The target is a bacterial GntR family transcriptional regulator.

Target sequence: MAMAAAAGTAGGGIVPGQEGPVLGGPVIQIPDAAAVKRAVLDRLRRAITVGEMPPGSRLRQTQLAAALGVSRMPVRDAISDLVAEGLAVPASGGGAVVSALSQQDMHDVYAVRATLEVFVVRELAGAVGSEQIRQLRSICLRSKKLIANDQREALTALDKEFHWALYRATGNRFLESALTPMWAQVDRIMYQILQMQDYIYLAWDEHAAIVDAIEDQDPDAAGRLMQLHLHRAAERLIEEAG

Starting minibinder sequence: MASSRRTIAFNLILALAKIILKAMEELEDDDDMDEKTRKSYIKLIEEALASIAVLVKRAAADFFDDDDDDDDDDDDR

A model of the two together, with the target as the first chain:
């Protein structure tokens, strides 16, 4: 009698007669809404950061939703986050426009960077361990090959890695949290302005000097060197032919 | 453009304010904090407050300017 064998649950098969699903077809996979919104946000933020969407570009919800293959809600939510980050400005009709970054905005970003990052390196010079120093020196060593091979984009990414390694070396997650929103603007400045200048090569002697001061446990020297490093970056934010 | 500038300034002010609040919390909660570290937090608070003052003053000036001055001379966008 095959009826009893068909009713068994062995092998993980569906047991007839104990289940009565209205829909017997394949299970529909619905992506996590937060993951979709994060992917949209990351894609749009990168497009703004690298200049694929220059200042004045319109962020139209329907067009972006179609281009990205998603519904309008995650796009609307991502645009709202871009506005909160200062990467976009609201426009009539429910969309946004990619924001411009004025000379004053860029100098303000770097002034705040200096206040916070001078504190970071002074803190490290008083408390850093040998493992953190090895990590920082490894980053500085990696720059030498990239400089020799004229790898501007990789050096830009490595510059961010260096500064974030400093922040993480403090062990103070609050510093990381406070610095994160500012870095939306720092990324734009680095990729669109500083990467195009000799700054991206010259900064690495300055990074190495900062690490030397931290290793020497000299917070006053570390702070002065970081202040000077950021001042030199800010000098490169010279006015465009205006 | 002016409203974008105020948003960026506001975000910088917010970051500085978060640092001040955390530094104050550390000063209150760590009974064993050494004097050098205490002075470092106090200096951070003072410098962050000074930066906030500059940003607030500039944002207030932008508020009195016409920050909704769209390019009305442009018939097509």

Nothing here was measured: every structure and outcome is a computed prediction.

## Candidate 1

The first candidate combined p.Ile8Glu + p.Leu12Trp + p.Leu44Trp + p.Arg58Tyr. On the binder's first helix, Ile8 touched target Asp105 and Gln185, and Leu12 lay against target Asp108, Val109, Val112 and Met182. On the second, Leu44 met target Phe119, while Arg58 touched target Gln104 and formed a salt bridge with Asp108.

The modelled interface deteriorated sharply, leaving no reliable pose. Crowding and the lost charge pair were both plausible causes. The starting design remained the reference.

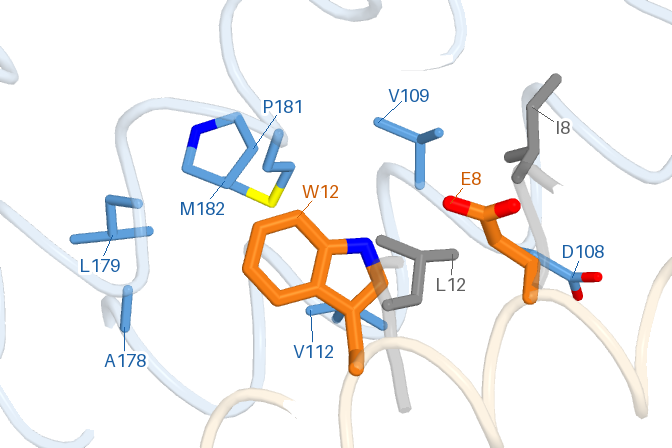
Edits p.Leu12Trp + p.Ile8Glu near target Asp108, Val109, Val112 and Met182, with old side chains gray, new ones orange and target residues blue. Only one of the repeated predictions is pictured each time, with dashes for its possible hydrogen bonds; the text counts only contacts that most of the models share.

## Candidate 2

Alone, p.Arg58Met replaced the binder's partner for target Gln104 and Asp108. It was predicted to be very damaging, and the binder could not be placed with confidence. Methionine is long but uncharged, which suggested that the salt bridge mattered.

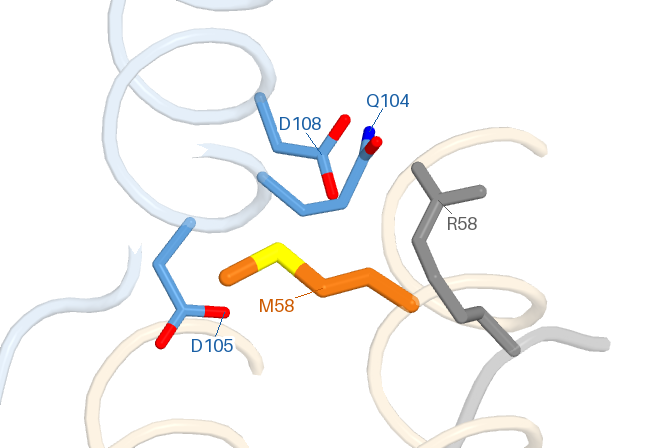
Edit p.Arg58Met beside target Gln104, Asp105 and Asp108.

## Candidate 3

The edit p.Ser40Phe enlarged a second-helix residue that grazed target Phe119 and Glu123. It was predicted to impair binding, although the new ring rested on Phe119. A large hydrophobe may have suited this partly charged patch poorly.

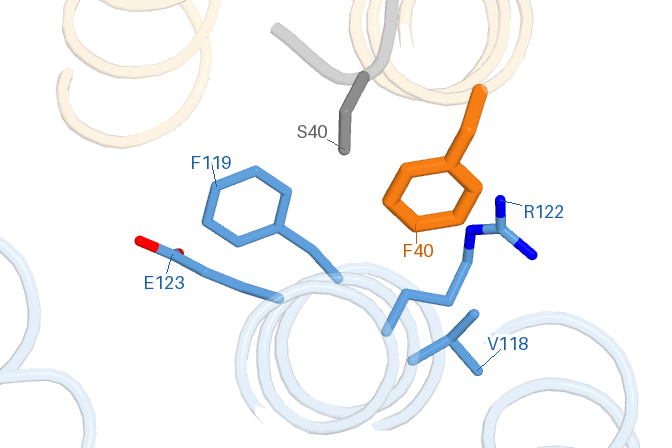
Edit p.Ser40Phe near target Phe119, Arg122 and Glu123.

## Candidate 4

Next came p.Arg5Ser + p.Lys22Glu + p.Arg58Leu + p.Arg77Lys. Binder Arg5 touched target Asp105, Lys22 touched target Phe174, and Arg58 bridged to target Asp108; the terminal Arg77 had no lasting contact.

The set was predicted to be very harmful, with no dependable pose. Losing the charge at 58 could have sufficed, though the other edits may have contributed.

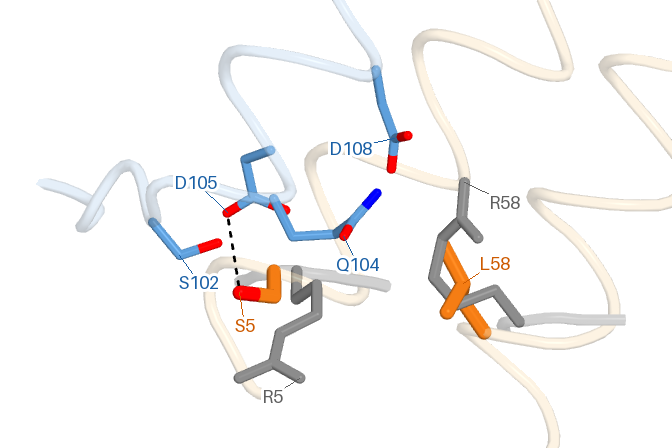
Edits p.Arg5Ser + p.Arg58Leu near target Ser102, Gln104, Asp105 and Asp108.

## Candidate 5

With p.Lys22Met, a first-helix side chain resting on target Phe174 lost its charge. This was predicted to improve binding, and the candidate became the reference.

Met22 kept that contact, probably offering the aromatic ring a better nonpolar partner. Elsewhere, binder Ile19 left Phe174, while binder Ala2 and Ser4 gained backbone hydrogen bonds to target Ala100 and Gly86, respectively.

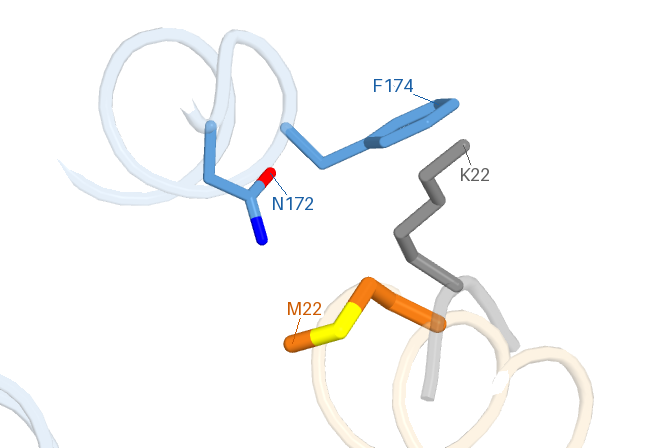
Edit p.Lys22Met beside target Asn172 and Phe174.

## Candidate 6

In p.Leu12Ala + p.Leu16Met, both binder leucines had contacted target Val112, with Leu12 also reaching Asp108, Val109 and Met182. The pair was predicted to impair binding severely, and no trustworthy pose emerged. Alanine probably left a hydrophobic patch uncovered, but its effect could not be separated from methionine's.

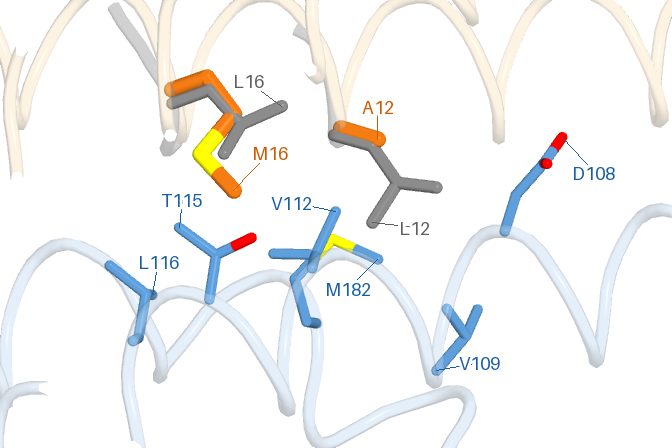
Edits p.Leu12Ala + p.Leu16Met near target Val109, Val112, Leu116 and Met182.

## Candidate 7

The pair p.Asn11Met + p.Ile19Val altered the first helix, where Asn11 hydrogen-bonded to the backbone of target Ala84 and Ile19 touched target Leu116, Leu175 and Ala178. The modelled interface improved, and both edits entered the reference.

Met11 lay against target Pro181 and Met182, while Val19 retained only Leu116. Binder Ser4 shifted to target Ser99 and Ala100, hydrogen-bonding to the latter's backbone as binder Ala2 let go. The new nonpolar packing at 11 may have outweighed the losses, though neither edit was tested alone.

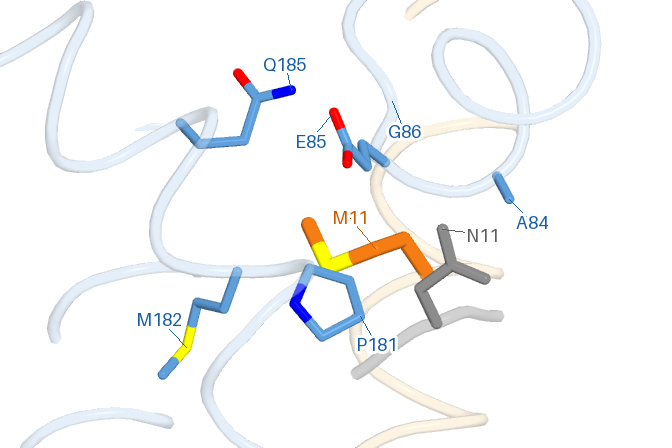
Edit p.Asn11Met near target Ala84, Glu85, Pro181 and Met182.

## Candidate 8

The edit p.Val54Ile enlarged a second-helix residue with no persistent target contact. It was predicted to be harmless. Isoleucine likewise stayed clear of the target, and the reference was unchanged.

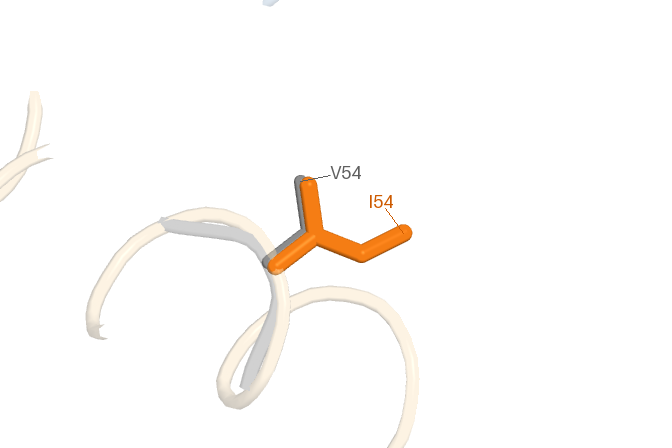
Edit p.Val54Ile, with no target residue close enough to draw.

## Candidate 9

With p.Ala48Ser, a second-helix residue skimming target Thr115 gained a hydroxyl. The change was predicted to be tolerated but was not kept. Serine made equally marginal contact, so the hydroxyl apparently added little.

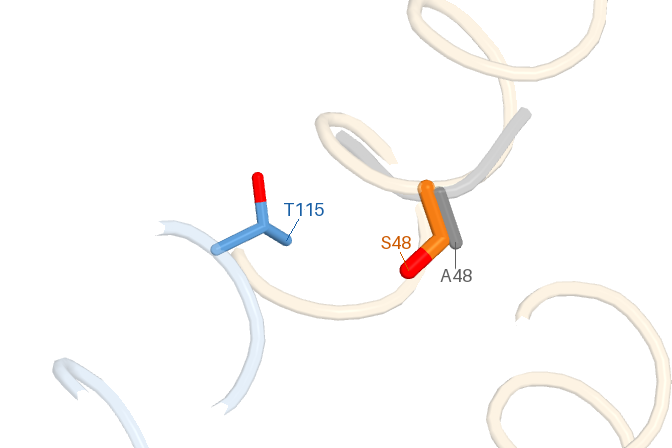
Edit p.Ala48Ser beside target Thr115.

## Candidate 10

In p.Met11Gln + p.Arg58Lys, binder Met11 had covered target Pro181 and Met182, and Arg58 had paired with target Asp108. The modelled interface deteriorated greatly.

Lys58 preserved the salt bridge, whereas Gln11 turned to hydrogen-bond with the backbone of target Ala84 and Glu85. Lost nonpolar packing at 11 therefore seemed the likelier cause.

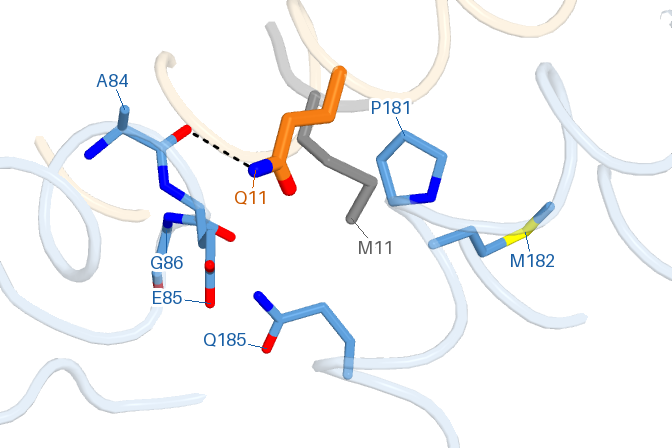
Edit p.Met11Gln near target Ala84, Glu85, Pro181 and Met182.

## Candidate 11

The edit p.Leu55Ile moved the branch point of a second-helix side chain lying against target Asp108. Predicted binding was essentially unchanged, and the reference stood. Ile55 only brushed target Asp108 and Val112, suggesting that close packing here was dispensable.

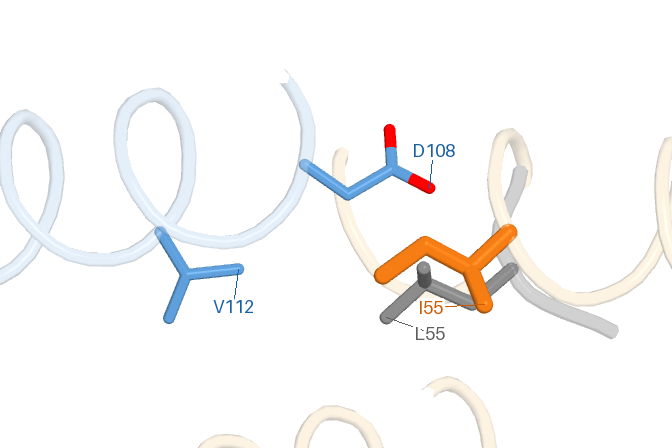
Edit p.Leu55Ile near target Asp108 and Val112.

## Candidate 12

This candidate carried p.Thr7Ile + p.Ala15Gln + p.Glu26Met + p.Ser51Asn. Binder Thr7 skimmed target Val83, Gly86, Ala88 and Val89; Ala15 grazed target Ala178; Glu26 had no regular partner; and Ser51 by now only brushed target Thr115.

The combination was predicted to be advantageous and became the reference. Ile7 settled on target Val83 and Gly86, and Gln15 on Ala178, Pro181 and Met182, while binder Lys18 lost its contact with Ala178. Asn51 touched target Val112 and hydrogen-bonded to Thr115; Met26 remained unengaged. Larger side chains probably filled gaps, but no single edit could be credited.

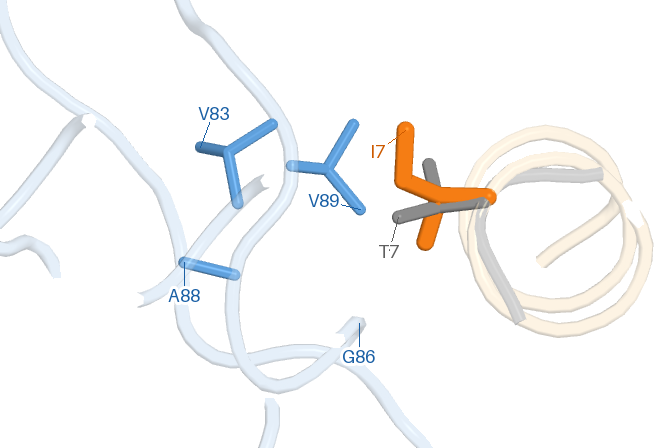
Edit p.Thr7Ile near target Val83, Gly86, Ala88 and Val89.

## Candidate 13

Before p.Arg5His + p.Ser40Glu, binder Arg5 lightly touched target Ser102 and Asp105, and Ser40 hydrogen-bonded to target Glu123. The pair was predicted to be tolerated, without displacing the reference.

His5 hydrogen-bonded to target Asp105, while Glu40 touched target Phe119 and formed a salt bridge with Arg122. These gains may merely have offset the lost hydrogen bond.

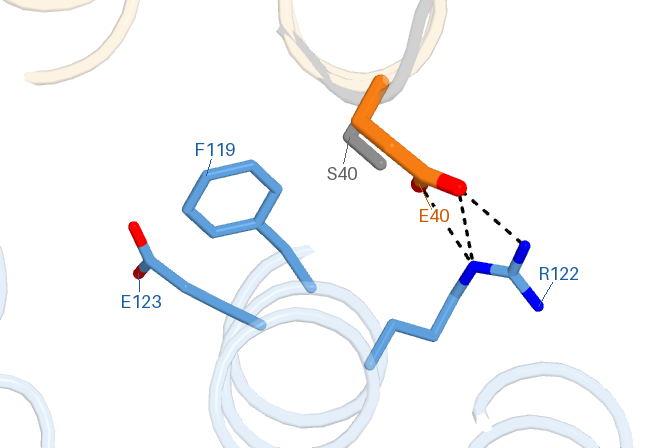
Edit p.Ser40Glu near target Phe119, Arg122 and Glu123.

## Candidate 14

The edits were p.Ser4Pro + p.Ser40Asn + p.Glu47Ala + p.Arg58Lys. Binder Ser4 engaged target Ser99 and Ala100, Ser40 bonded to target Glu123, Glu47 grazed target Thr115, and Arg58 paired with target Asp108.

Together they were predicted to be harmless, and the reference stayed. Pro4 moved to target Val89, Asn40 hydrogen-bonded to Arg122 and Glu123, and Ala47 rested on Thr115. Lys58 again held the salt bridge, strengthening the suspicion that Gln11 had hurt candidate 10.

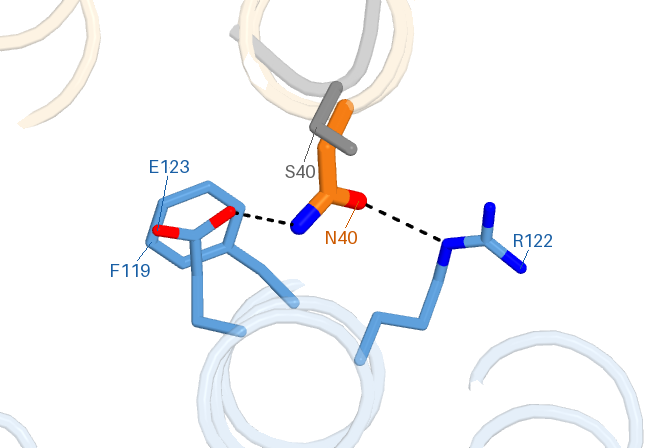
Edit p.Ser40Asn near target Phe119, Arg122 and Glu123.

## Candidate 15

In p.Leu16Tyr + p.Glu47Lys + p.Ala48Val + p.Arg58Met, binder Leu16 had touched target Val112, Glu47 and Ala48 had skimmed target Thr115, and Arg58 had bridged to target Asp108.

The set was predicted to be highly damaging, yielding no credible pose. Met58 had already been disruptive alone, so little could be inferred about the other edits.

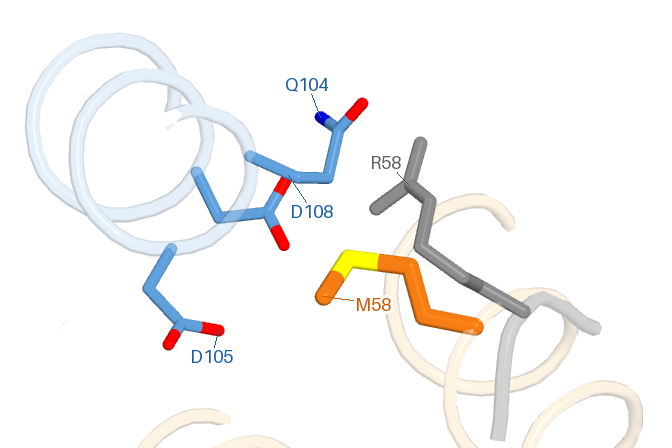
Edit p.Arg58Met, laid onto the earlier design's pose, near target Gln104, Asp105 and Asp108.

## Candidate 16

The pair p.Arg5Asp + p.Leu44Asn replaced a light contact with target Ser102 and Asp105 and a hydrophobic one with target Phe119. It was predicted to impair binding markedly.

Asp5 grazed target Asp105, Asn44 still met Phe119, and binder Ser4 lost its hold on target Ser99 and Ala100. Repulsion between the aspartates, a polar amide against the ring, or both could have been responsible.

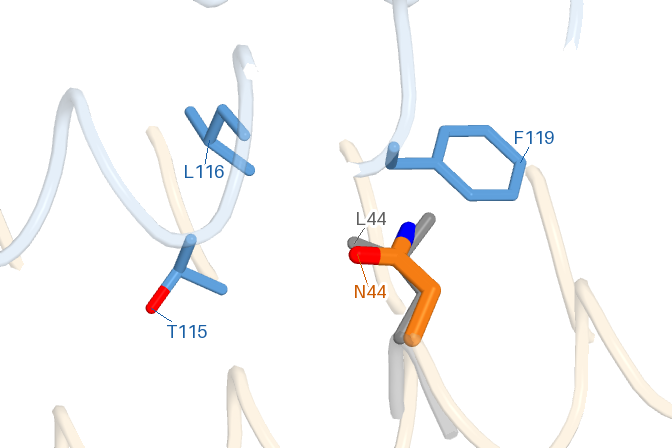
Edit p.Leu44Asn near target Thr115, Leu116 and Phe119.

## What the predictions favor

Candidate 12 was the best overall, with a confidently modelled interface and far better predicted binding than the start. It carried p.Thr7Ile + p.Asn11Met + p.Ala15Gln + p.Ile19Val + p.Lys22Met + p.Glu26Met + p.Ser51Asn.

Final sequence: MASSRRIIAFMLILQLAKVILMAMEMLEDDDDMDEKTRKSYIKLIEEALANIAVLVKRAAADFFDDDDDDDDDDDDR

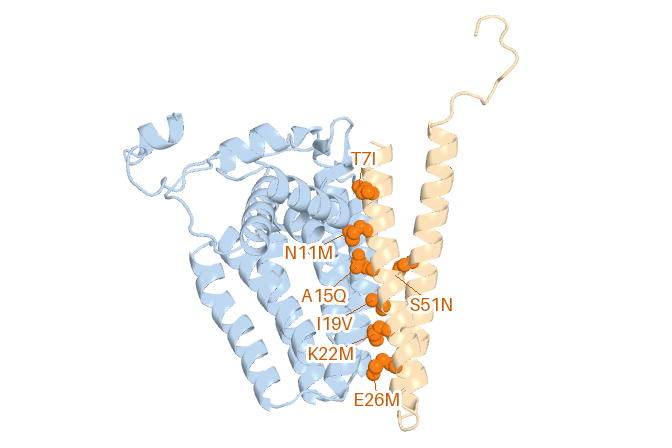
The final complex, with the target pale blue, the binder pale orange and side chains differing from the start as orange spheres.

The predictions favored a positive charge at binder position 58, opposite target Asp108, and methionine at 22, against target Phe174. Single edits supported both. Combined edits pointed to methionine at 11 for target Pro181 and Met182, leucines at 12 and 16 around target Val112, and leucine at 44 against target Phe119. Ile7, Gln15 and Asn51 were favored as part of a group, adding packing and a hydrogen bond to target Thr115.

Binder position 40 accepted polar side chains, and 48, 54 and 55 accepted conservative changes. The clearest things to avoid were an uncharged residue at 58 and phenylalanine at 40. Less certainly, the models disfavored shrinking or greatly enlarging Leu12, polar residues at 11 or 44, and an acid at 5 facing target Asp105.